The target here is Maeo_0998, a DNA-binding protein from an archaeon. The binder is a nanobody, a single antibody domain that meets its target mainly through three loops: CDR1, CDR2 and CDR3. All structures and binding effects described here are computed, not measured, so whether any of these designs really binds is unknown.

Target sequence: MDIEEIKRQKMMELQQQQAQGAPNPEEIQQQQEQERAAYEAQKKQIMKKILSEEARHRLSNIKMVKPEFAEQVEMQLIQLAQSGRLPIPVSDEYFKTLLDQLYTMGSAKKKRDIKFVRK
Starting nanobody: QVQLQESGGGLEQPGGSLRLSCATSGVIFNVYQKGWYRQAPGKQRELVATFIGKDLIYYADFVEGRFTISRDNAKNTVYLQMNGLRPEDTAVYYCHALELLPGMSGYRDYWGQGTQVTVSS

This is the structural model for those sequences.
Amino acid sequence: MDIEEIKRQKMMELQQQQAQGAPNPEEIQQQQEQERAAYEAQKKQIMKKILSEEARHRLSNIKMVKPEFAEQVEMQLIQLAQSGRLPIPVSDEYFKTLLDQLYTMGSAKKKRDIKFVRK
Amino acid sequence: QVQLQESGGGLEQPGGSLRLSCATSGVIFNVYQKGWYRQAPGKQRELVATFIGKDLIYYADFVEGRFTISRDNAKNTVYLQMNGLRPEDTAVYYCHALELLPGMSGYRDYWGQGTQVTVSS
């Protein structure tokens, strides 16, 4: 297959997309919102399997304050769980220790002495 | 360049004791777990005991208070004191470290070559 054949195939695909009615912006936004809601529900069920109740409560509080950080934490937990590296169910003490270390790493650009201080 | 080196395995009688050592050469920057796994023939590798972060310690349920993990930070060495050994403890014991990668982009495992522990039946 040569480069000119690839170009022709791609041009044909683009012409077909232009001939088909694209969803309007409202329809795209609604579909994206539904996909996001399903994704969040799936993560919540996974977290119920991984984390102790107390650790889940802590995660919920973090989501309210730092949602982007909470998302990164959830992804890290899923990776560790899939590899068999987590002592499931993850205790709140284990989870606090992970958060402290991840928070320090996530603030490498501009370090602040902000800690999750307990006891 | 990072190497974990186990020692202290061997043959023991039921109820006996062994002390495993793991020295680390090189630098691991964001260590989250450092401790011991084991693998018996035909079984999956399983966590035995580990330090988590600075001072938290985890023991698997099957340890039942018989093993104690400790460390000497000056020597970059972690230990597993194994008391009350049972035939079920027969396995290759691996030193393990888990590094969290920058930008929360994942993790990296480091494994030693393993040391055989055999408890006669």

Residues are numbered sequentially along each chain. In the starting model, the nanobody sits on a largely helical surface of the target. From CDR1, the backbones of N30 and V31 hydrogen-bond to the target's Q101, while the side chain of Y32 packs among the target's Y94, T97, L98 and Q101 and hydrogen-bonds to the backbone of Y94 and L98. From CDR2, I52 and L56 lean on the target's Y94, and Y58 rests on its P87. CDR3 does the rest: the binder's L98, L100, M104 and Y107 cover mostly nonpolar target side chains, and D109 forms a salt bridge with the target's R85.

Each step below tries one or more changes on the template, which is the best design so far. Before reading past the named changes, try to guess the result.

The first step makes three changes at once: N30L and Y32F in CDR1, and D109I in CDR3. Together they are predicted to diminish binding by a large margin, and the template stays as it is. N30 had packed on the target's M105, Y32 had held its hydrogen bonds and its packing, and D109 had paired with R85. For the replacements, the model finds no placement it trusts. Isoleucine has no charge to offer R85, which probably hurts, but the three effects cannot be separated.

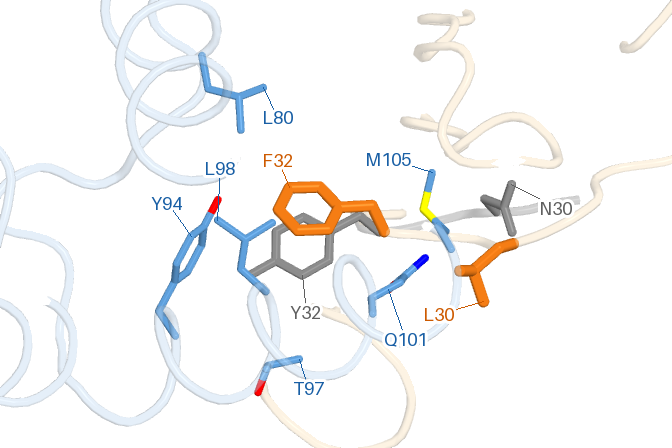
N30L and Y32F laid onto the starting pose, near target residues L80, Y94, T97, L98, Q101 and M105; old side chains are gray, new ones orange and target residues blue. Here and below, any dashes link polar atoms that lie close in one sampled model; the description keeps to bonds found in a majority of the models.

The next step pairs L101Y with G106P, both in CDR3. Predicted binding is weaker than the template's, so neither change is kept. L101 had only brushed the target's M105, and Y101 now grazes Q76 instead. G106 had made a backbone hydrogen bond to Q76; P106 merely skims Q79. The binder's P102 gains packing on M105, but its M104 lets go of F69 and L102. Proline has less capacity for backbone hydrogen bonding than glycine, which may contribute, though the pair leaves the blame shared.

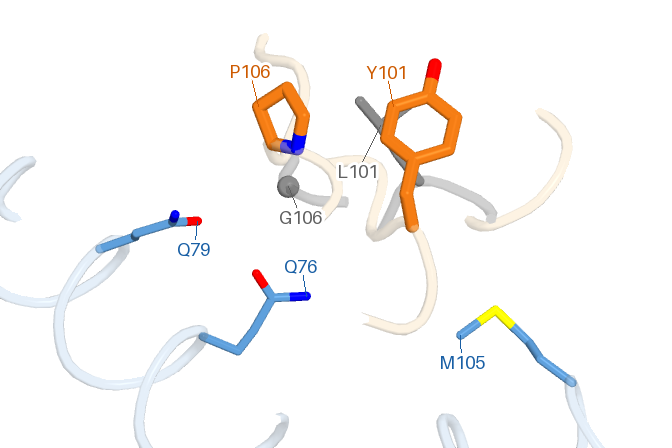
L101Y and G106P in CDR3, near target residues Q76, Q79 and M105.

Now I52H in CDR2 joins L100Q and Y107M in CDR3. This trio is far inferior to the template by the score, and the template stands. I52 had packed on the target's Y94 and T97, L100 on Q101, L102 and M105, and Y107 on L80 and S83, with a hydrogen bond to S83. None of the new side chains settles into a dependable position. Histidine and glutamine put polar groups where nonpolar ones had packed, a plausible cost, but no single change can be held responsible.

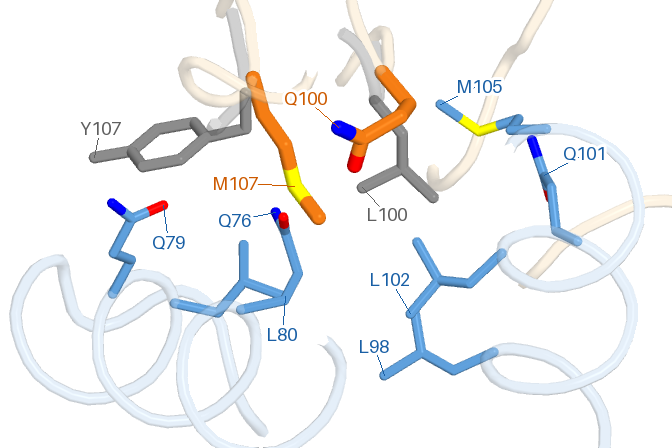
L100Q and Y107M laid onto the earlier pose, near target residues Q76, Q79, L80, L98, Q101, L102 and M105.

L56I is a single change in CDR2, and a subtle one. It is predicted to diminish binding, and leucine remains in the template. L56 had packed on the target's E93 and Y94; I56 keeps E93 but loses Y94. Nearby, the binder's Y32 gives up its hydrogen bond to the backbone of the target's L98, and I52 gives up its packing on T97. Both side chains are nonpolar and equal in size, so the difference probably lies in their shape.

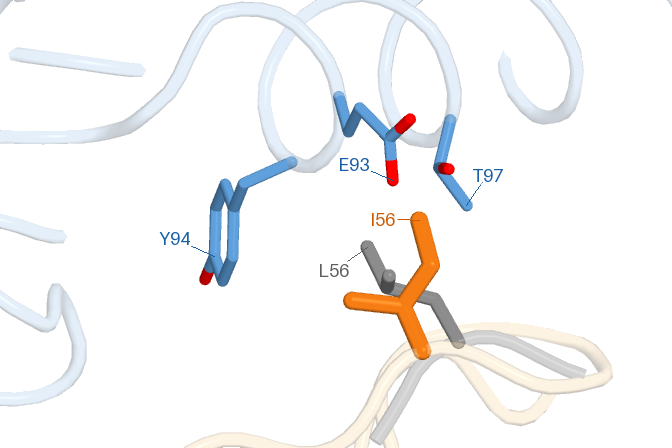
L56I in CDR2, near target residues E93, Y94 and T97.

The same position is tested again with L56H. Predicted binding is again weaker, and the template keeps L56. The leucine's packing on the target's E93 and Y94 has no reliable counterpart in the model, which cannot place the histidine with confidence. A more polar ring is probably a poorer partner for Y94 than leucine's nonpolar side chain.

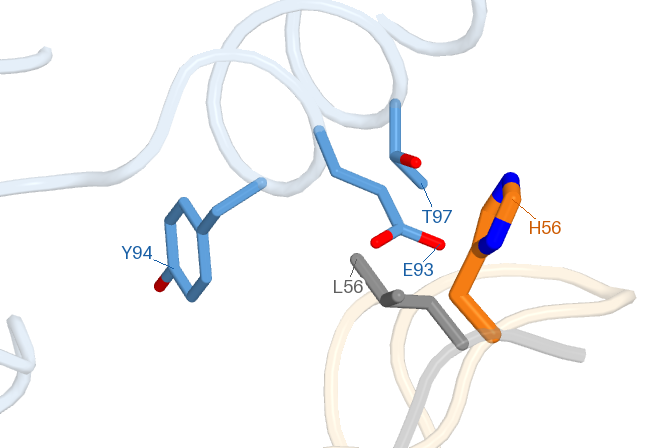
L56H in CDR2, near target residues E93, Y94 and T97.

G53T in CDR2 and S105Y in CDR3 come together in the following step. The pair is far inferior by the score, and the template is unchanged. Neither original residue does much: G53 lightly touches the target's T97 and Q101, and S105 lightly touches Q79. Both replacements are larger, and neither finds a clear position. Crowding is a reasonable suspicion, but the step does not show which change matters more.

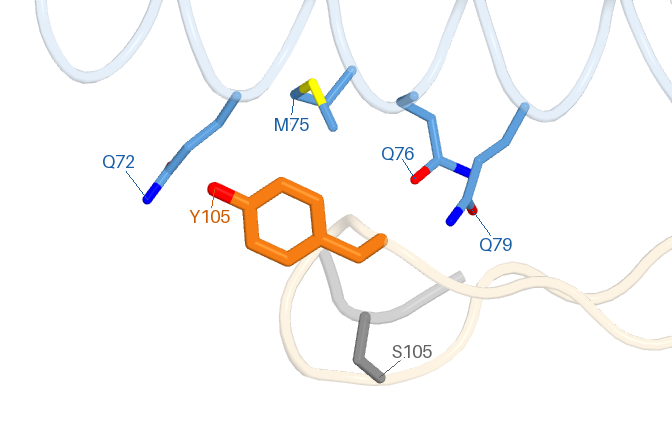
S105Y in CDR3, near target residues Q72, M75, Q76 and Q79.

Next, Y58K in CDR2 is combined with S105N in CDR3. Predicted binding drops below the template's, and both changes are dropped. Y58 had packed on the target's P87, and S105 had made its slight contact with Q79. The model is unsure where either new side chain goes. Lysine swaps an aromatic ring for a flexible charged chain, which is probably less suited to a proline, although N105 may share in the loss.

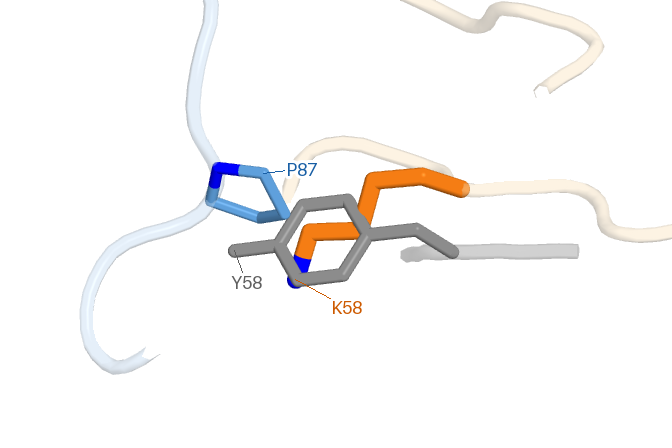
Y58K in CDR2, near target residue P87.

D109W changes one CDR3 residue. It is predicted to diminish binding strongly, and the aspartate stays. D109 had formed a salt bridge with the target's R85, while W109 has no confidently modelled position. With only one change, the loss belongs to this substitution. The likely reason is that tryptophan, large and uncharged, cannot replace a negative charge facing an arginine.

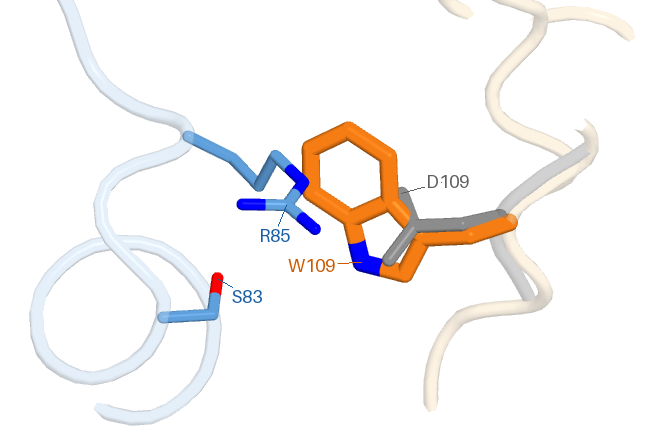
D109W laid onto the earlier pose, near target residues S83 and R85.

Y32W exchanges one aromatic residue for another in CDR1. Predicted binding is essentially level with the template's, so the template keeps Y32. W32 still packs on the target's Y94, T97, L98 and Q101, and it hydrogen-bonds to Y94 but no longer to the backbone of L98. Elsewhere, the binder's Q33 loses its hydrogen bond to Y94, I52 its packing on T97, and Y107 its hydrogen bond to S83. The preserved aromatic packing may be what makes up for these losses.

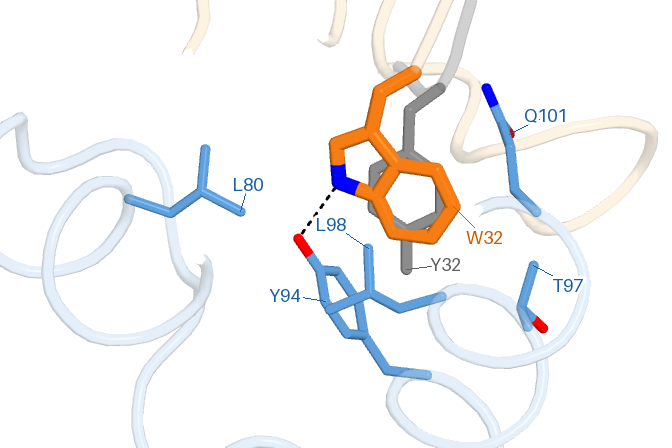
Y32W in CDR1, near target residues L80, Y94, T97, L98 and Q101.

Three changes spread across all three loops follow: V31F, Y58F and Y107W. The combination comes out far inferior by the score, and the template holds. V31 had offered a backbone hydrogen bond to the target's Q101, Y58 had packed on P87, and Y107 had packed on L80 and S83 while hydrogen-bonding to S83. All three new residues lack a trustworthy pose. The added bulk of F31 and W107 may be hard to accommodate, but the changes were never tested apart.

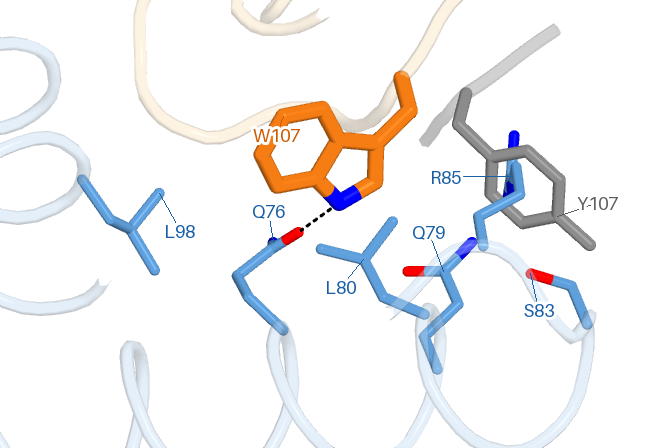
Y107W in CDR3, near target residues Q76, Q79, L80, S83, R85 and L98.

L56R in CDR2 and L100W in CDR3 make up the next step. Predicted binding is much weaker, and both leucines remain. L56 had packed on the target's E93 and Y94, and L100 on Q101, L102 and M105. Arginine's positive charge might seem a match for E93, but the model gives no confident sign of such a pairing. Tryptophan is much larger than leucine and may simply not fit at position 100; how the loss divides between the two is unknown.

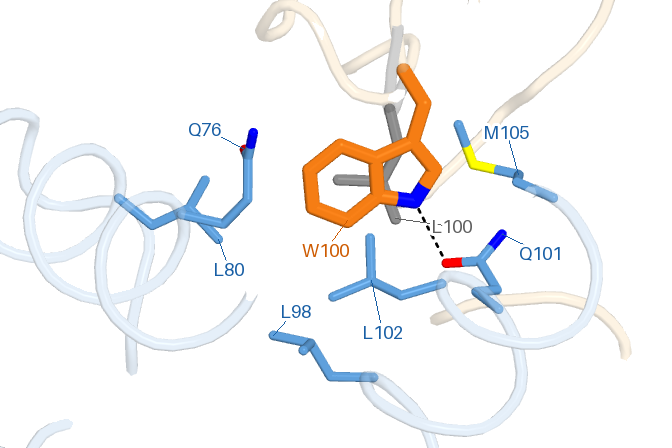
L100W in CDR3, near target residues Q76, L80, L98, Q101, L102 and M105.

N30R in CDR1 is tried with Y58Q in CDR2. The two are predicted to diminish binding by a wide margin, and neither enters the template. N30 had combined a backbone hydrogen bond to the target's Q101 with packing on M105, and Y58 had covered P87. No firm position emerges for either replacement. A charged arginine is probably a poor neighbor for nonpolar M105, yet Q58 could be equally to blame.

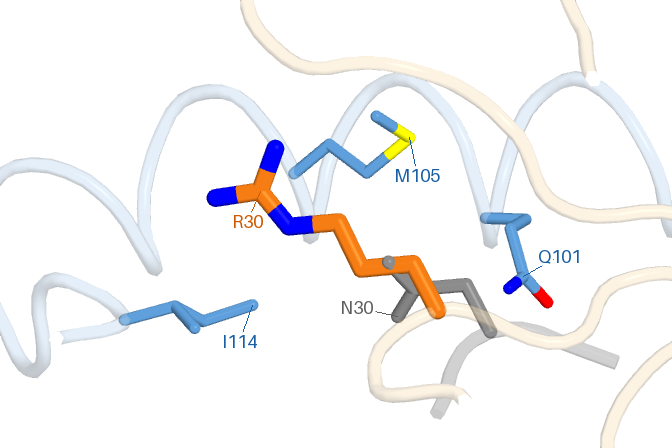
N30R in CDR1, near target residues Q101, M105 and I114.

G53Y puts a large aromatic side chain where CDR2 had none. It is inferior to the template by the score, so the glycine stays. G53 had made only faint contact with the target's T97 and Q101, and the model does not place Y53 convincingly. Because this is a lone change, the loss is its own, and the added size is the likeliest cause.

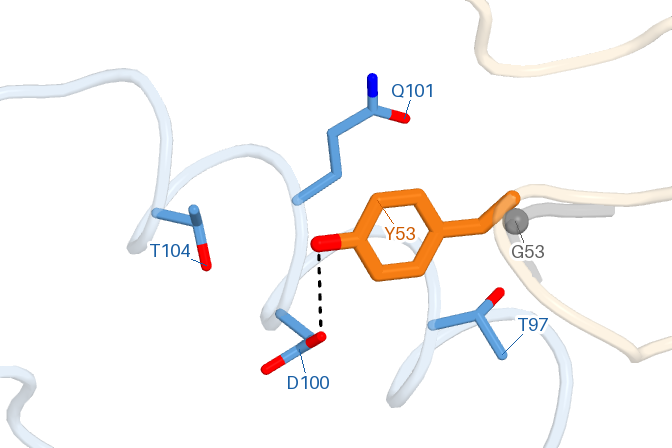
G53Y in CDR2, near target residues T97, D100, Q101 and T104.

The next set is Y32Q in CDR1, Y58V in CDR2 and M104S in CDR3. Predicted binding falls far below the template's, and all three are discarded. Y32 had packed on and hydrogen-bonded to the target's helix, Y58 had covered P87, and M104 had packed on F69, Q72 and L102. The replacements have no clear pose. Glutamine and serine are polar where the lost contacts were largely nonpolar, a likely handicap, though the step cannot rank the three.

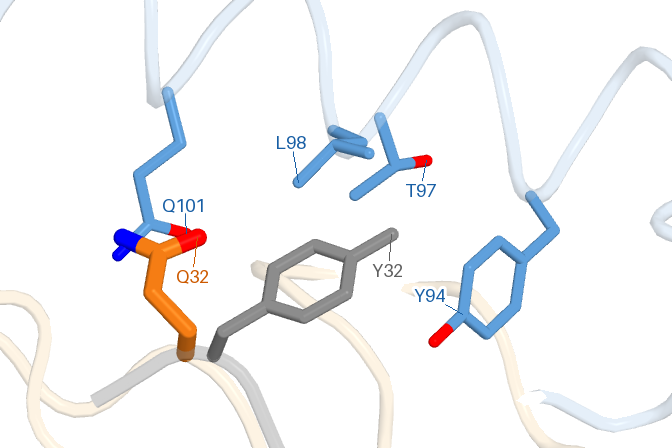
Y32Q laid onto the earlier pose, near target residues Y94, T97, L98 and Q101.

Position 32 now receives a flexible nonpolar side chain through Y32M. This change is predicted to boost binding, and M32 joins the template. On paper it gives something up: the side-chain hydrogen bonds to the backbone of the target's Y94 and L98 disappear, as does the packing on Q101. Packing on Y94, T97 and L98 remains, and the binder's D109 now also packs on R85. Nonpolar contact may therefore matter more here than the tyrosine's hydrogen bonds.

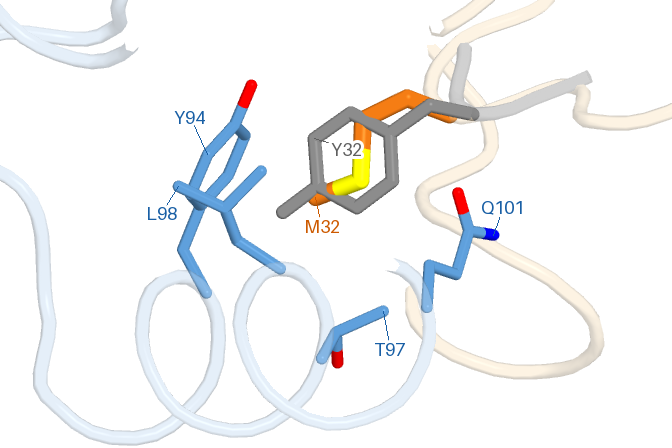
Y32M in CDR1, near target residues Y94, T97, L98 and Q101.

Working from the M32 template, the next step makes two CDR3 changes, M104F and Y107F. Predicted binding is stronger again, and both become part of the template. F104 keeps the methionine's contacts with the target's F69, Q72 and L102 and adds V73. F107 loses the hydrogen bond to S83 but still packs on Q79, L80 and S83, and now reaches R85 too. The binder's L100 also gains packing on L102. Extra nonpolar, aromatic surface is a likely reason, although the two changes are not separated.

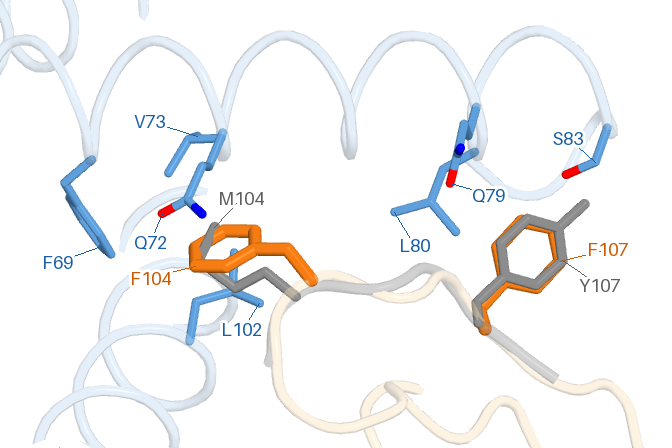
M104F and Y107F in CDR3, near target residues F69, Q72, V73, Q79, L80, S83 and L102.

CDR3 is altered again with L101V, F104L and D109T. The trio is far inferior to the new template by the score, and none of it is kept. L101 had barely met the target's M105, F104 had packed on F69, Q72, V73 and L102, and D109 had held its salt bridge with R85. The model commits to no pose for the new residues. Threonine carries no charge, so losing the salt bridge probably accounts for part of the drop, but F104L and L101V may add to it.

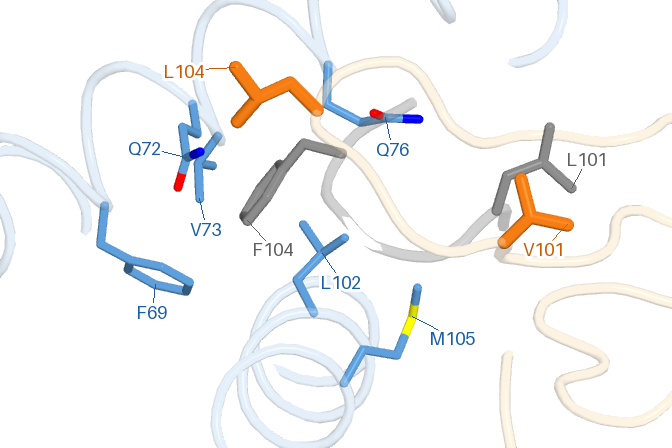
L101V and F104L laid onto the earlier pose, near target residues F69, Q72, V73, Q76, L102 and M105.

The next step combines M32F and K34M in CDR1 with I52V in CDR2. Together they are predicted to boost binding, and all three enter the template. F32 keeps the contacts with the target's Y94, T97 and L98 and adds Q101. V52 packs on Y94 and T97 just as I52 did, and position 34 has no steady target contact before or after. The binder's N30 gains a backbone hydrogen bond to Q101 and L56 gains packing on Y94, while Q33 loses a hydrogen bond to the backbone of R85 and G106 loses its own to Q76. The aromatic ring at 32 may help, but the credit belongs to the set.

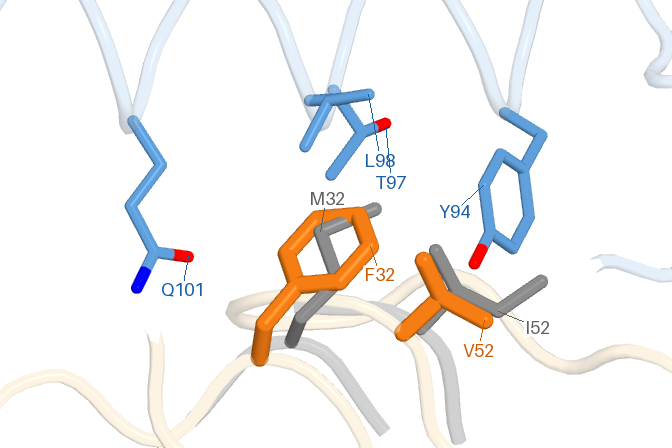
M32F and I52V, near target residues Y94, T97, L98 and Q101.

That template is the best design overall, and its predicted binding is far stronger than the starting design's. It differs from the start by Y32F, K34M, I52V, M104F and Y107F.

Final nanobody: QVQLQESGGGLEQPGGSLRLSCATSGVIFNVFQMGWYRQAPGKQRELVATFVGKDLIYYADFVEGRFTISRDNAKNTVYLQMNGLRPEDTAVYYCHALELLPGFSGFRDYWGQGTQVTVSS

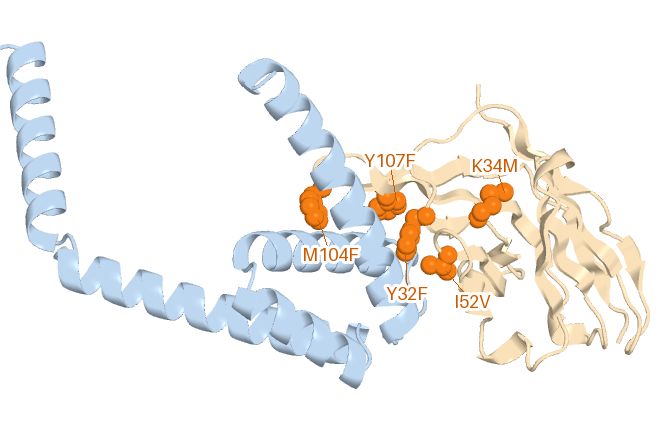
The whole final complex, with the target in pale blue, the binder in pale orange and the side chains that differ from the start as orange spheres.

What does this target want from a binder? The predictions favor a mostly nonpolar surface anchored by one well-placed charge. The clearest requirement is a negative charge at binder position 109, facing the target's R85. Tryptophan alone there is predicted to be very costly, and isoleucine and threonine both appear in sets that do badly.

At position 32, facing the target's Y94, T97 and L98, the predictions favor a nonpolar or aromatic side chain. Methionine improves on tyrosine by itself, tryptophan matches it, and phenylalanine belongs to the final set. Phenylalanine also appears in the failed first step, a reminder that a useful change can be hidden by its companions. Polar glutamine appears only in a losing set.

In CDR3, phenylalanine at 104 and 107 is favored as a pair, over the target's F69, V73, L102, L80 and R85. Losing the hydrogen bond to S83 does not prevent that gain. Leucine at 100 is best left alone, since glutamine and tryptophan appear only in losing sets.

In CDR2, leucine at 56 suits E93 and Y94 better than isoleucine or histidine, each tested alone. Position 53 favors glycine over tyrosine, so added bulk is best avoided there. A small nonpolar residue at 52 is compatible with the best design, and tyrosine at 58, resting on P87, has no successful replacement, though it was never tested alone. The same doubt covers N30, whose replacements both came in losing sets. The benefit of K34M is also unproven: it makes no steady contact with the target and arrived with two other changes.